Designing a minibinder against IAA acetyltransferase

The surface that this binder covered on IAA acetyltransferase, from Hyphomicrobiales, was made mostly of loops, with a few side chains reaching in from strands. It offered prolines and leucine to rest against, exposed backbone for hydrogen bonds, and charged groups from arginines and an aspartate.

The target had this sequence: MNETDITIAVEDAKQADVAALMAEADAYLRTLYPAQGSFPVDVTALSAPGVVFLAGRRDGSLLGSVALRPIAAAHAEVKRLFVHEAARGCGLGRRLLGTLESEARARGVDRISLEVGIRQPQAIQLYRSVGYRDCGPFGTYRLDPLSLFMTKRFTP

The starting binder was a helical protein of 68 residues: MNEIVDKYVRGLKLLLEDPDNDPKEVIRDSIKQMIEDGFTKEQLDLAYDRMKGNEYFEDFDKIFKELV

The structures and the effects on binding all came from computation, so they are plausible guesses rather than measurements.

In the starting model, the binder's first helix lay along the target's D134 to P137, L143 and P145. The loop after it faced the target's R111 and R153, and the second helix met the target's R142 and L143. A script chose replacements in the binder, and each trial was built on the running best and compared with it.

Trial 1 made L15N in the first helix, where the leucine rested on the target's G136 and P137. Predicted binding was weaker, and the binder could no longer be placed reliably. Glycine and proline offer a polar side chain few partners, so asparagine was probably a poor substitute for a nonpolar cover.

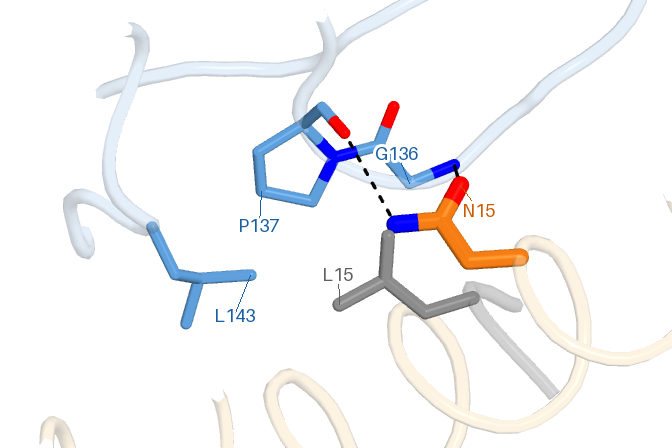
L15N is shown with the target's G136, P137 and L143, with the old side chain gray, the new one orange and target residues blue. Dashes in these pictures mark polar contacts in a single prediction; only those that persist from model to model count as bonds in the text.

Trial 2, D18A, changed a loop aspartate that formed salt bridges with the target's R111 and R153. The result was a large predicted loss, with no dependable bound arrangement. Alanine has no charge, and it presumably left both arginines short of a partner.

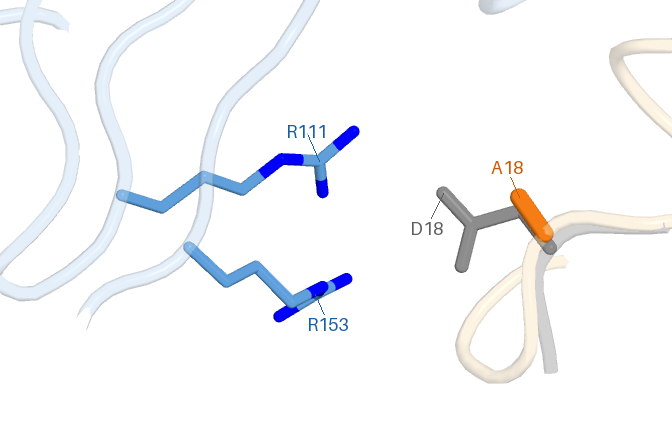
D18A is laid onto the earlier design's pose, beside the target's R111 and R153.

Trial 3 combined K7L and E36Q. The lysine, in the first helix, lay against the target's P145, while the glutamate, in the second, paired with the target's R142. Together the replacements were expected to hurt, and the binder's placement became uncertain. Neutralizing a salt bridge could account for that, but so could the change beside the proline.

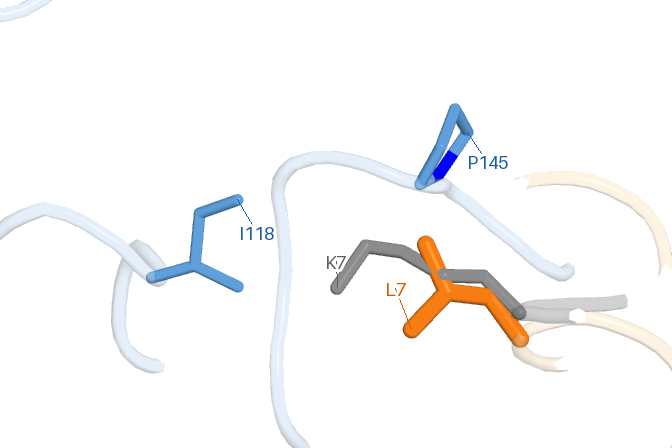
K7L is shown with the target's I118 and P145.

Trial 4, E25K, reversed a charge in the second helix, at a residue with no lasting contact with the target. Predicted affinity rose sharply, and this design became the running best. The lysine had no lasting contact either, so the contacts did not explain the gain. A shift in the binder's own charge balance was one possibility.

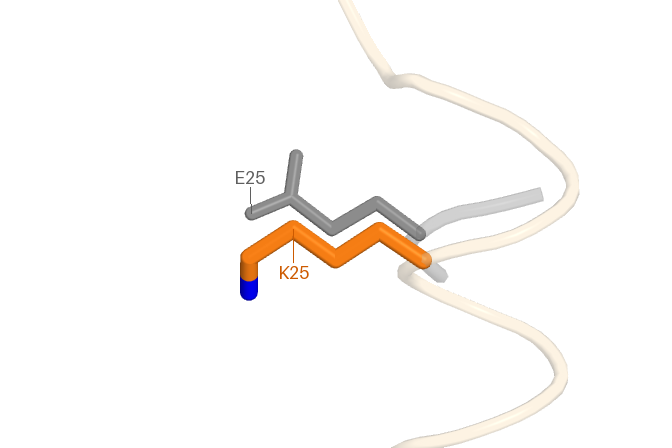
E25K is shown with no target residue near enough to draw.

Trial 5 made L15M, at the leucine lying on the target's G136 and P137. The replacement was predicted to be tolerated, with about the same binding, and it was not carried forward. Methionine kept both contacts and also reached the target's L143. Set beside the asparagine result, this suggested that nonpolar character mattered more here than exact shape.

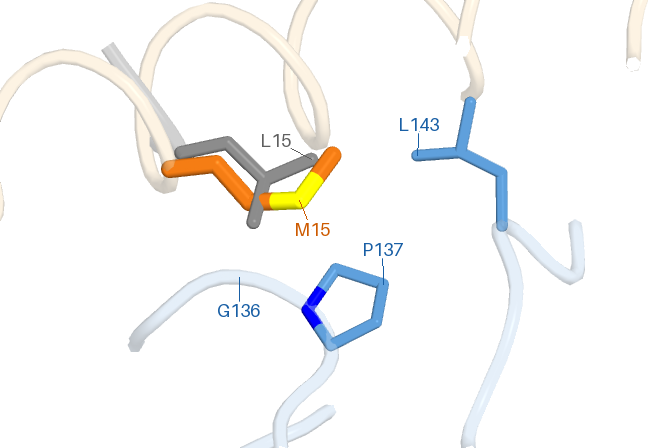
L15M is shown with the target's G136, P137 and L143.

Trial 6, D49E, lengthened an acidic side chain in the third helix that had no regular partner on the target. Predicted affinity was essentially unchanged, and the running best kept its aspartate. Glutamate also stayed out of the interface, where the same charge on a longer chain probably made little difference.

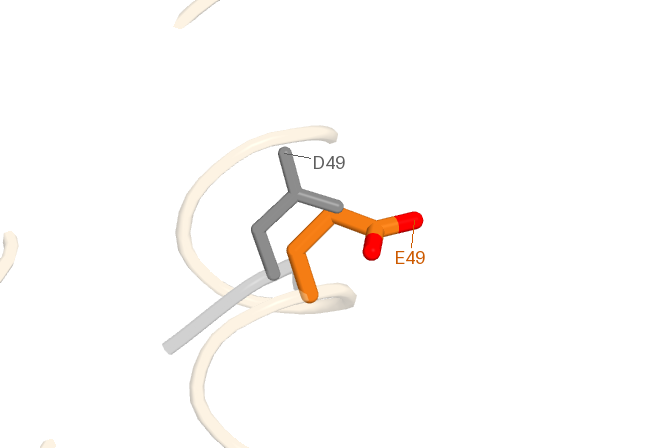
D49E is shown with no target residue within drawing range.

Trial 7 paired R10K with L14V in the first helix. In the running best, the arginine lay against the target's D134 and formed a salt bridge with it, and the leucine covered the target's D134 and C135. The pair was predicted to be very damaging, and no trustworthy complex emerged. Lysine keeps the charge but lacks arginine's broad hydrogen-bonding end, while valine is shorter than leucine and less comfortable in a helix. Either could have been responsible.

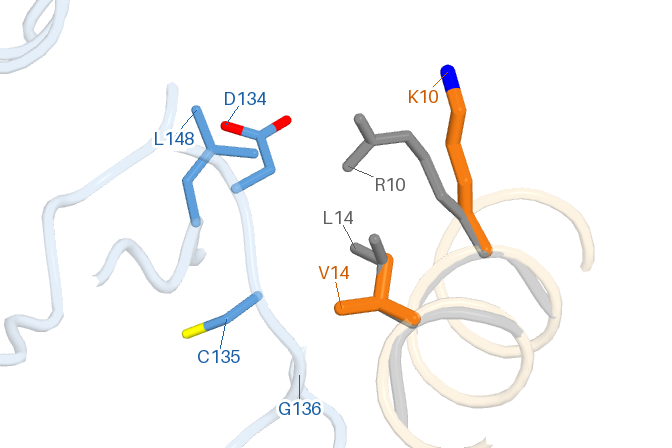
L14V and R10K are laid onto the earlier design's pose, beside the target's D134, C135, G136 and L148.

Trial 8 made Q33V in the second helix. The glutamine pressed against the target's R142 and L143 and formed a hydrogen bond to the backbone of that leucine. Predicted affinity fell steeply, leaving the binder without a clear position. Valine cannot make a side-chain hydrogen bond, and it was probably too short to fill the same space.

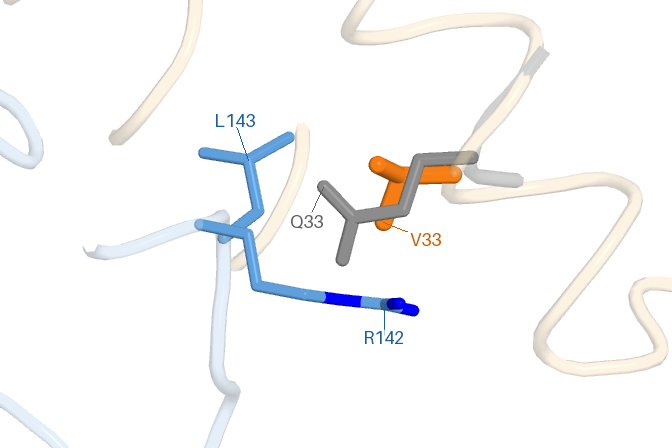
Q33V is shown with the target's R142 and L143.

Trial 9, L14Y, put an aromatic ring in place of the leucine over the target's D134 and C135. Predicted binding was much weaker. There was no reliable model of the new contacts, but a long, rigid tyrosine may not have fitted where the helix met this loop.

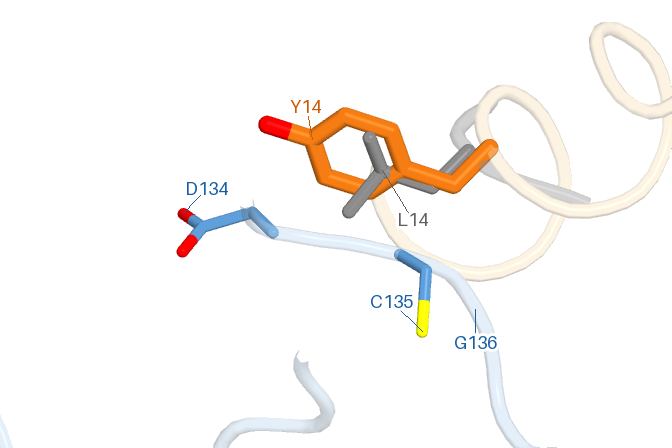
L14Y is shown with the target's D134, C135 and G136.

Trial 10 brought together D20E and D37Y. The binder's D20, in the loop, formed a salt bridge with the target's R153, and its D37, in the second helix, only grazed the target's R142. A large predicted loss followed, and the bound arrangement was in doubt. A longer acid might have misaligned the salt bridge, or tyrosine might have added bulk and removed useful charge near R142.

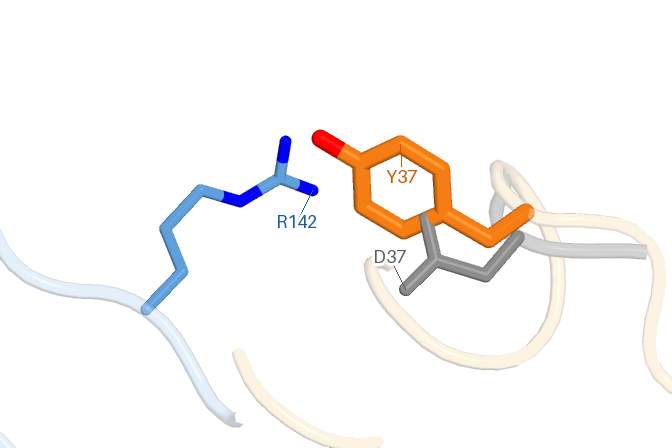
D37Y is laid onto the earlier design's pose, beside the target's R142.

Trial 11 made Q33E, at the glutamine that touched the target's R142 and bonded to its backbone at L143. This was expected to hurt badly, and it gave no convincing placement. Glutamate has nearly the same shape, and its charge might seem to suit the nearby arginine. However, it cannot donate a hydrogen bond as an amide does, and it would likely be repelled by a backbone carbonyl.

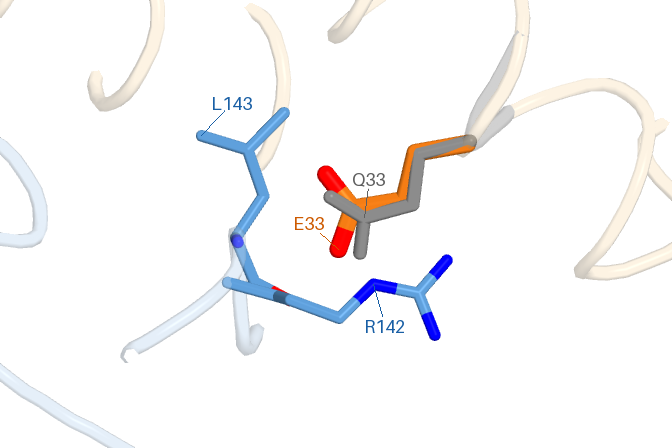
Q33E is laid onto the earlier design's pose, beside the target's R142 and L143.

Trial 12, Y8W, exchanged one aromatic residue for another in the first helix, where tyrosine sat against the target's L143 and P145. Predicted affinity fell a long way, and the complex became uncertain. Tryptophan's wider ring system may have fitted poorly, or the tyrosine hydroxyl may have been missed.

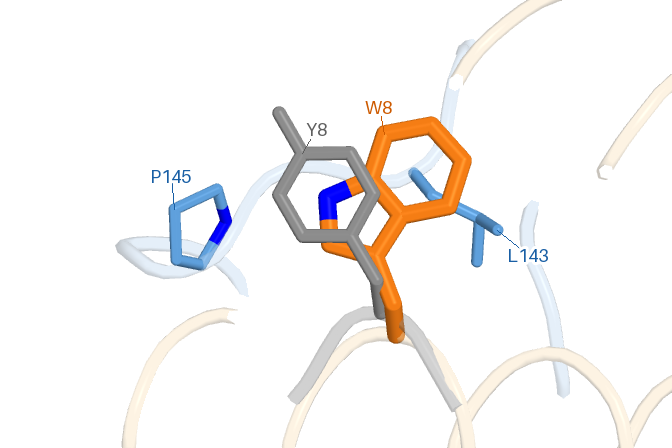
Y8W is shown with the target's L143 and P145.

Trial 13 combined D6E and K7R in the first helix. The aspartate had no persistent contact with the target, and the lysine leaned on the target's P145. The pair was predicted to be advantageous and joined E25K in the running best. Arginine kept the contact with P145 and added a hydrogen bond to its backbone, and the binder's I4 now also rested on that proline. The new glutamate stayed out of the interface. That made arginine the likelier contributor, although neither replacement was tried alone.

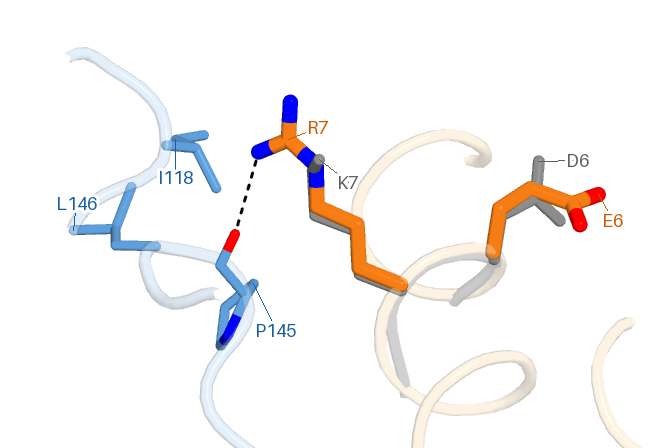
K7R and D6E are shown with the target's I118, P145 and L146.

Trial 14 made Y8I and D18L. The tyrosine lay on the target's L143 and P145, and in this running best the aspartate paired with the target's R111. Predicted binding was far weaker, with no secure position for the binder. Losing the acid had already been costly with D18A and might have been enough here, so the effect of isoleucine remained unknown.

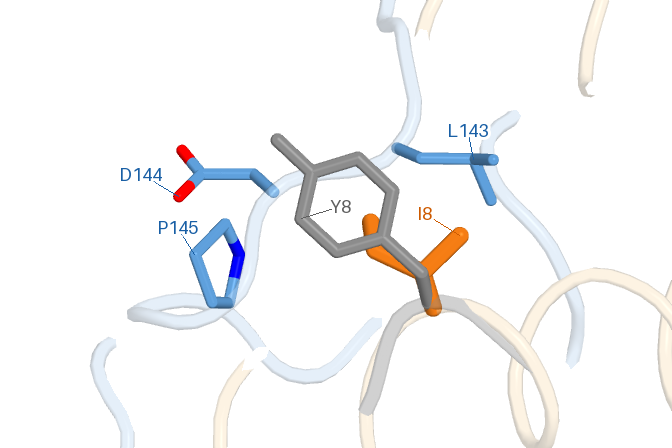
Y8I is laid onto the earlier design's pose, beside the target's L143, D144 and P145.

Trial 15, Q33W, replaced the glutamine that met the target's R142 and L143 and bonded to the backbone there. It gave a predicted loss and was not kept. Tryptophan still lay against both residues, but the hydrogen bond was gone. Elsewhere, the binder's Y8 gained contact with the target's D144, while its R7 stopped resting on the target's P145. The ring's broad surface perhaps made up for part of the missing bond, as valine and glutamate had not.

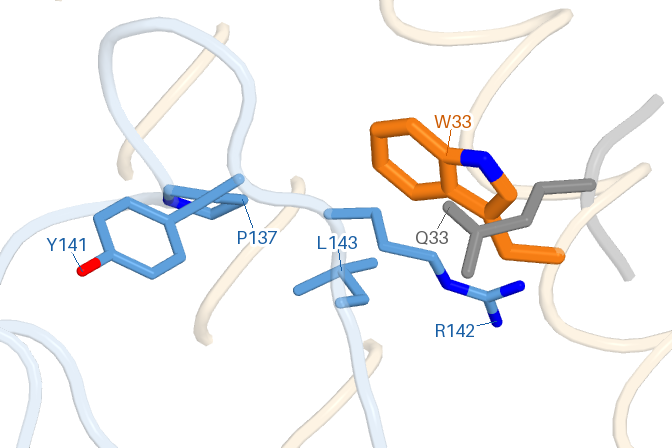
Q33W is shown with the target's P137, Y141, R142 and L143.

Trial 16 changed two leucines in the first helix, with L12H and L14I. The former only brushed the target's L143, and the latter covered the target's D134 and C135. The combination was predicted to be severely damaging, and the new contacts could not be established. Histidine may have disturbed the binder's own packing, or isoleucine, which branches near the backbone as valine does, may have had an unsuitable shape.

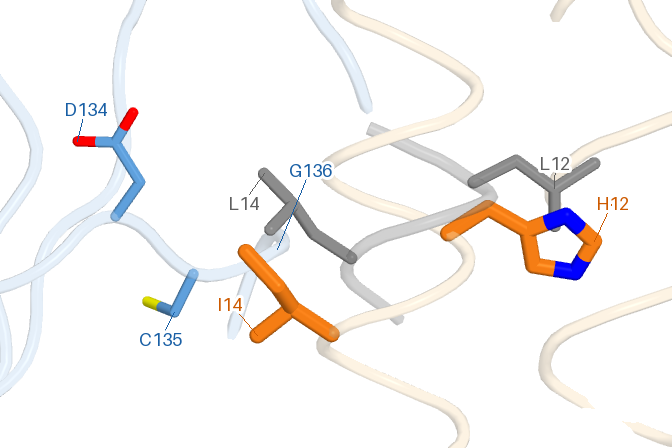
L14I and L12H are shown with the target's D134, C135 and G136.

Trial 17 made G11W in the first helix, at a glycine in faint contact with the target's G136, P137 and L143. Predicted affinity fell sharply, and no well-defined complex remained. The absence of a side chain probably let the helix approach the target closely, leaving no room for tryptophan.

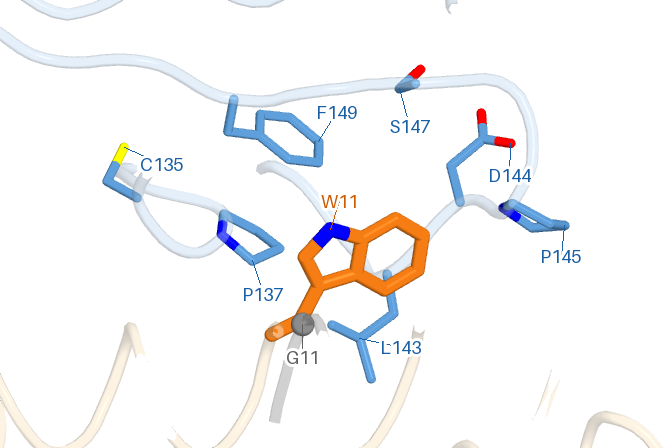
G11W is shown among target residues including C135, P137, L143, P145 and F149.

Trial 18 paired D20N with E36R. The loop aspartate formed a salt bridge with the target's R153, and the second-helix glutamate formed one with the target's R142. This was a large predicted loss, again with an unreliable placement. One replacement neutralized an acid and the other set a positive charge opposite an arginine, so poorer charge matching was the likely cause, though their shares could not be separated.

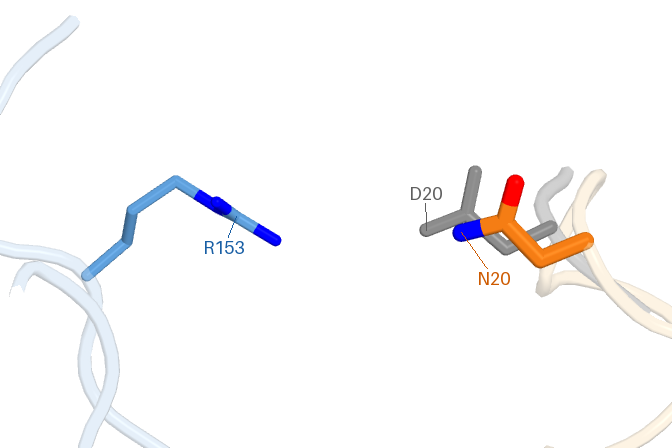
D20N is shown with the target's R153.

Trial 19, M34F, changed a second-helix methionine that had no consistent contact with the target. Predicted binding was stronger, and the replacement was kept. Phenylalanine made only glancing contact with the target's L143, which hardly explained the gain. The ring may have firmed up the binder's packing just behind the interface.

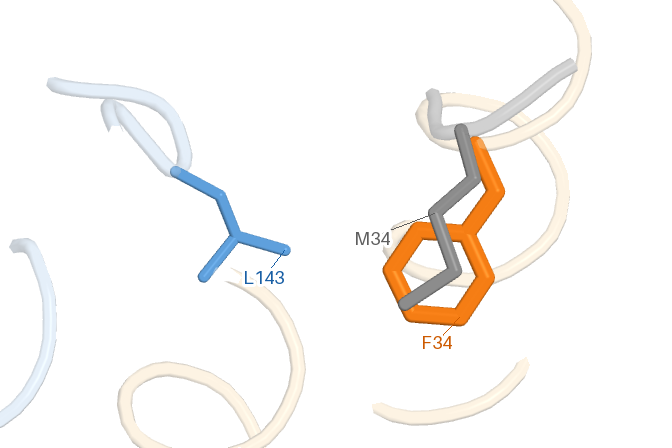
M34F is shown with the target's L143.

That design was the best overall. It carried D6E, K7R, E25K and M34F, and its predicted binding was much stronger than at the start, with a confidently modelled interface.

Its sequence was: MNEIVERYVRGLKLLLEDPDNDPKKVIRDSIKQFIEDGFTKEQLDLAYDRMKGNEYFEDFDKIFKELV

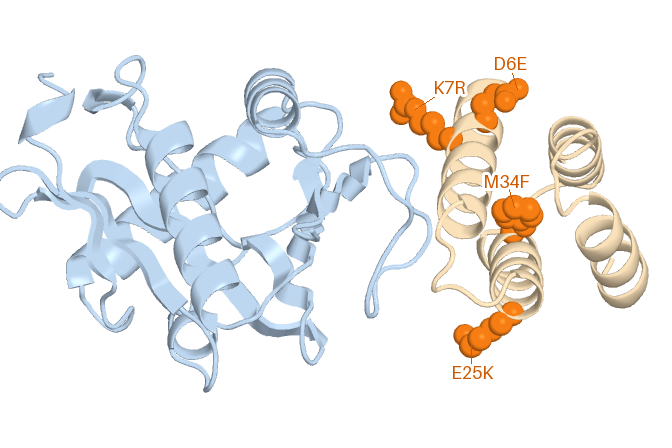
The whole final complex is shown with the target pale blue, the binder pale orange and the side chains that differ from the start as orange spheres.

Taken together, the predictions favored a first helix fitted closely to the target's loops. The binder's I4, R7 and Y8 gathered around the target's P145, with the arginine bonding to its backbone and tyrosine preferred to tryptophan. Over the target's D134 to P137, the favored binder residues were glycine at 11, leucine at 14, and a nonpolar leucine or methionine at 15. Larger rings at 8, 11 or 14, and a small polar residue at 15, were changes to avoid.

The predictions also favored complementary charges: the binder's D18 and D20 facing the target's R111 and R153, its E36 facing the target's R142, and its R10 facing the target's D134. Of these, only D18 was tested alone, but every trial that altered one gave a predicted loss. At binder position 33, glutamine's hydrogen-bonding amide was preferred to a short nonpolar chain, an acid or a large ring. Away from the main contacts, the predictions favored lysine at 25 and phenylalanine at 34, so positions that scarcely met this target were worth exploring too.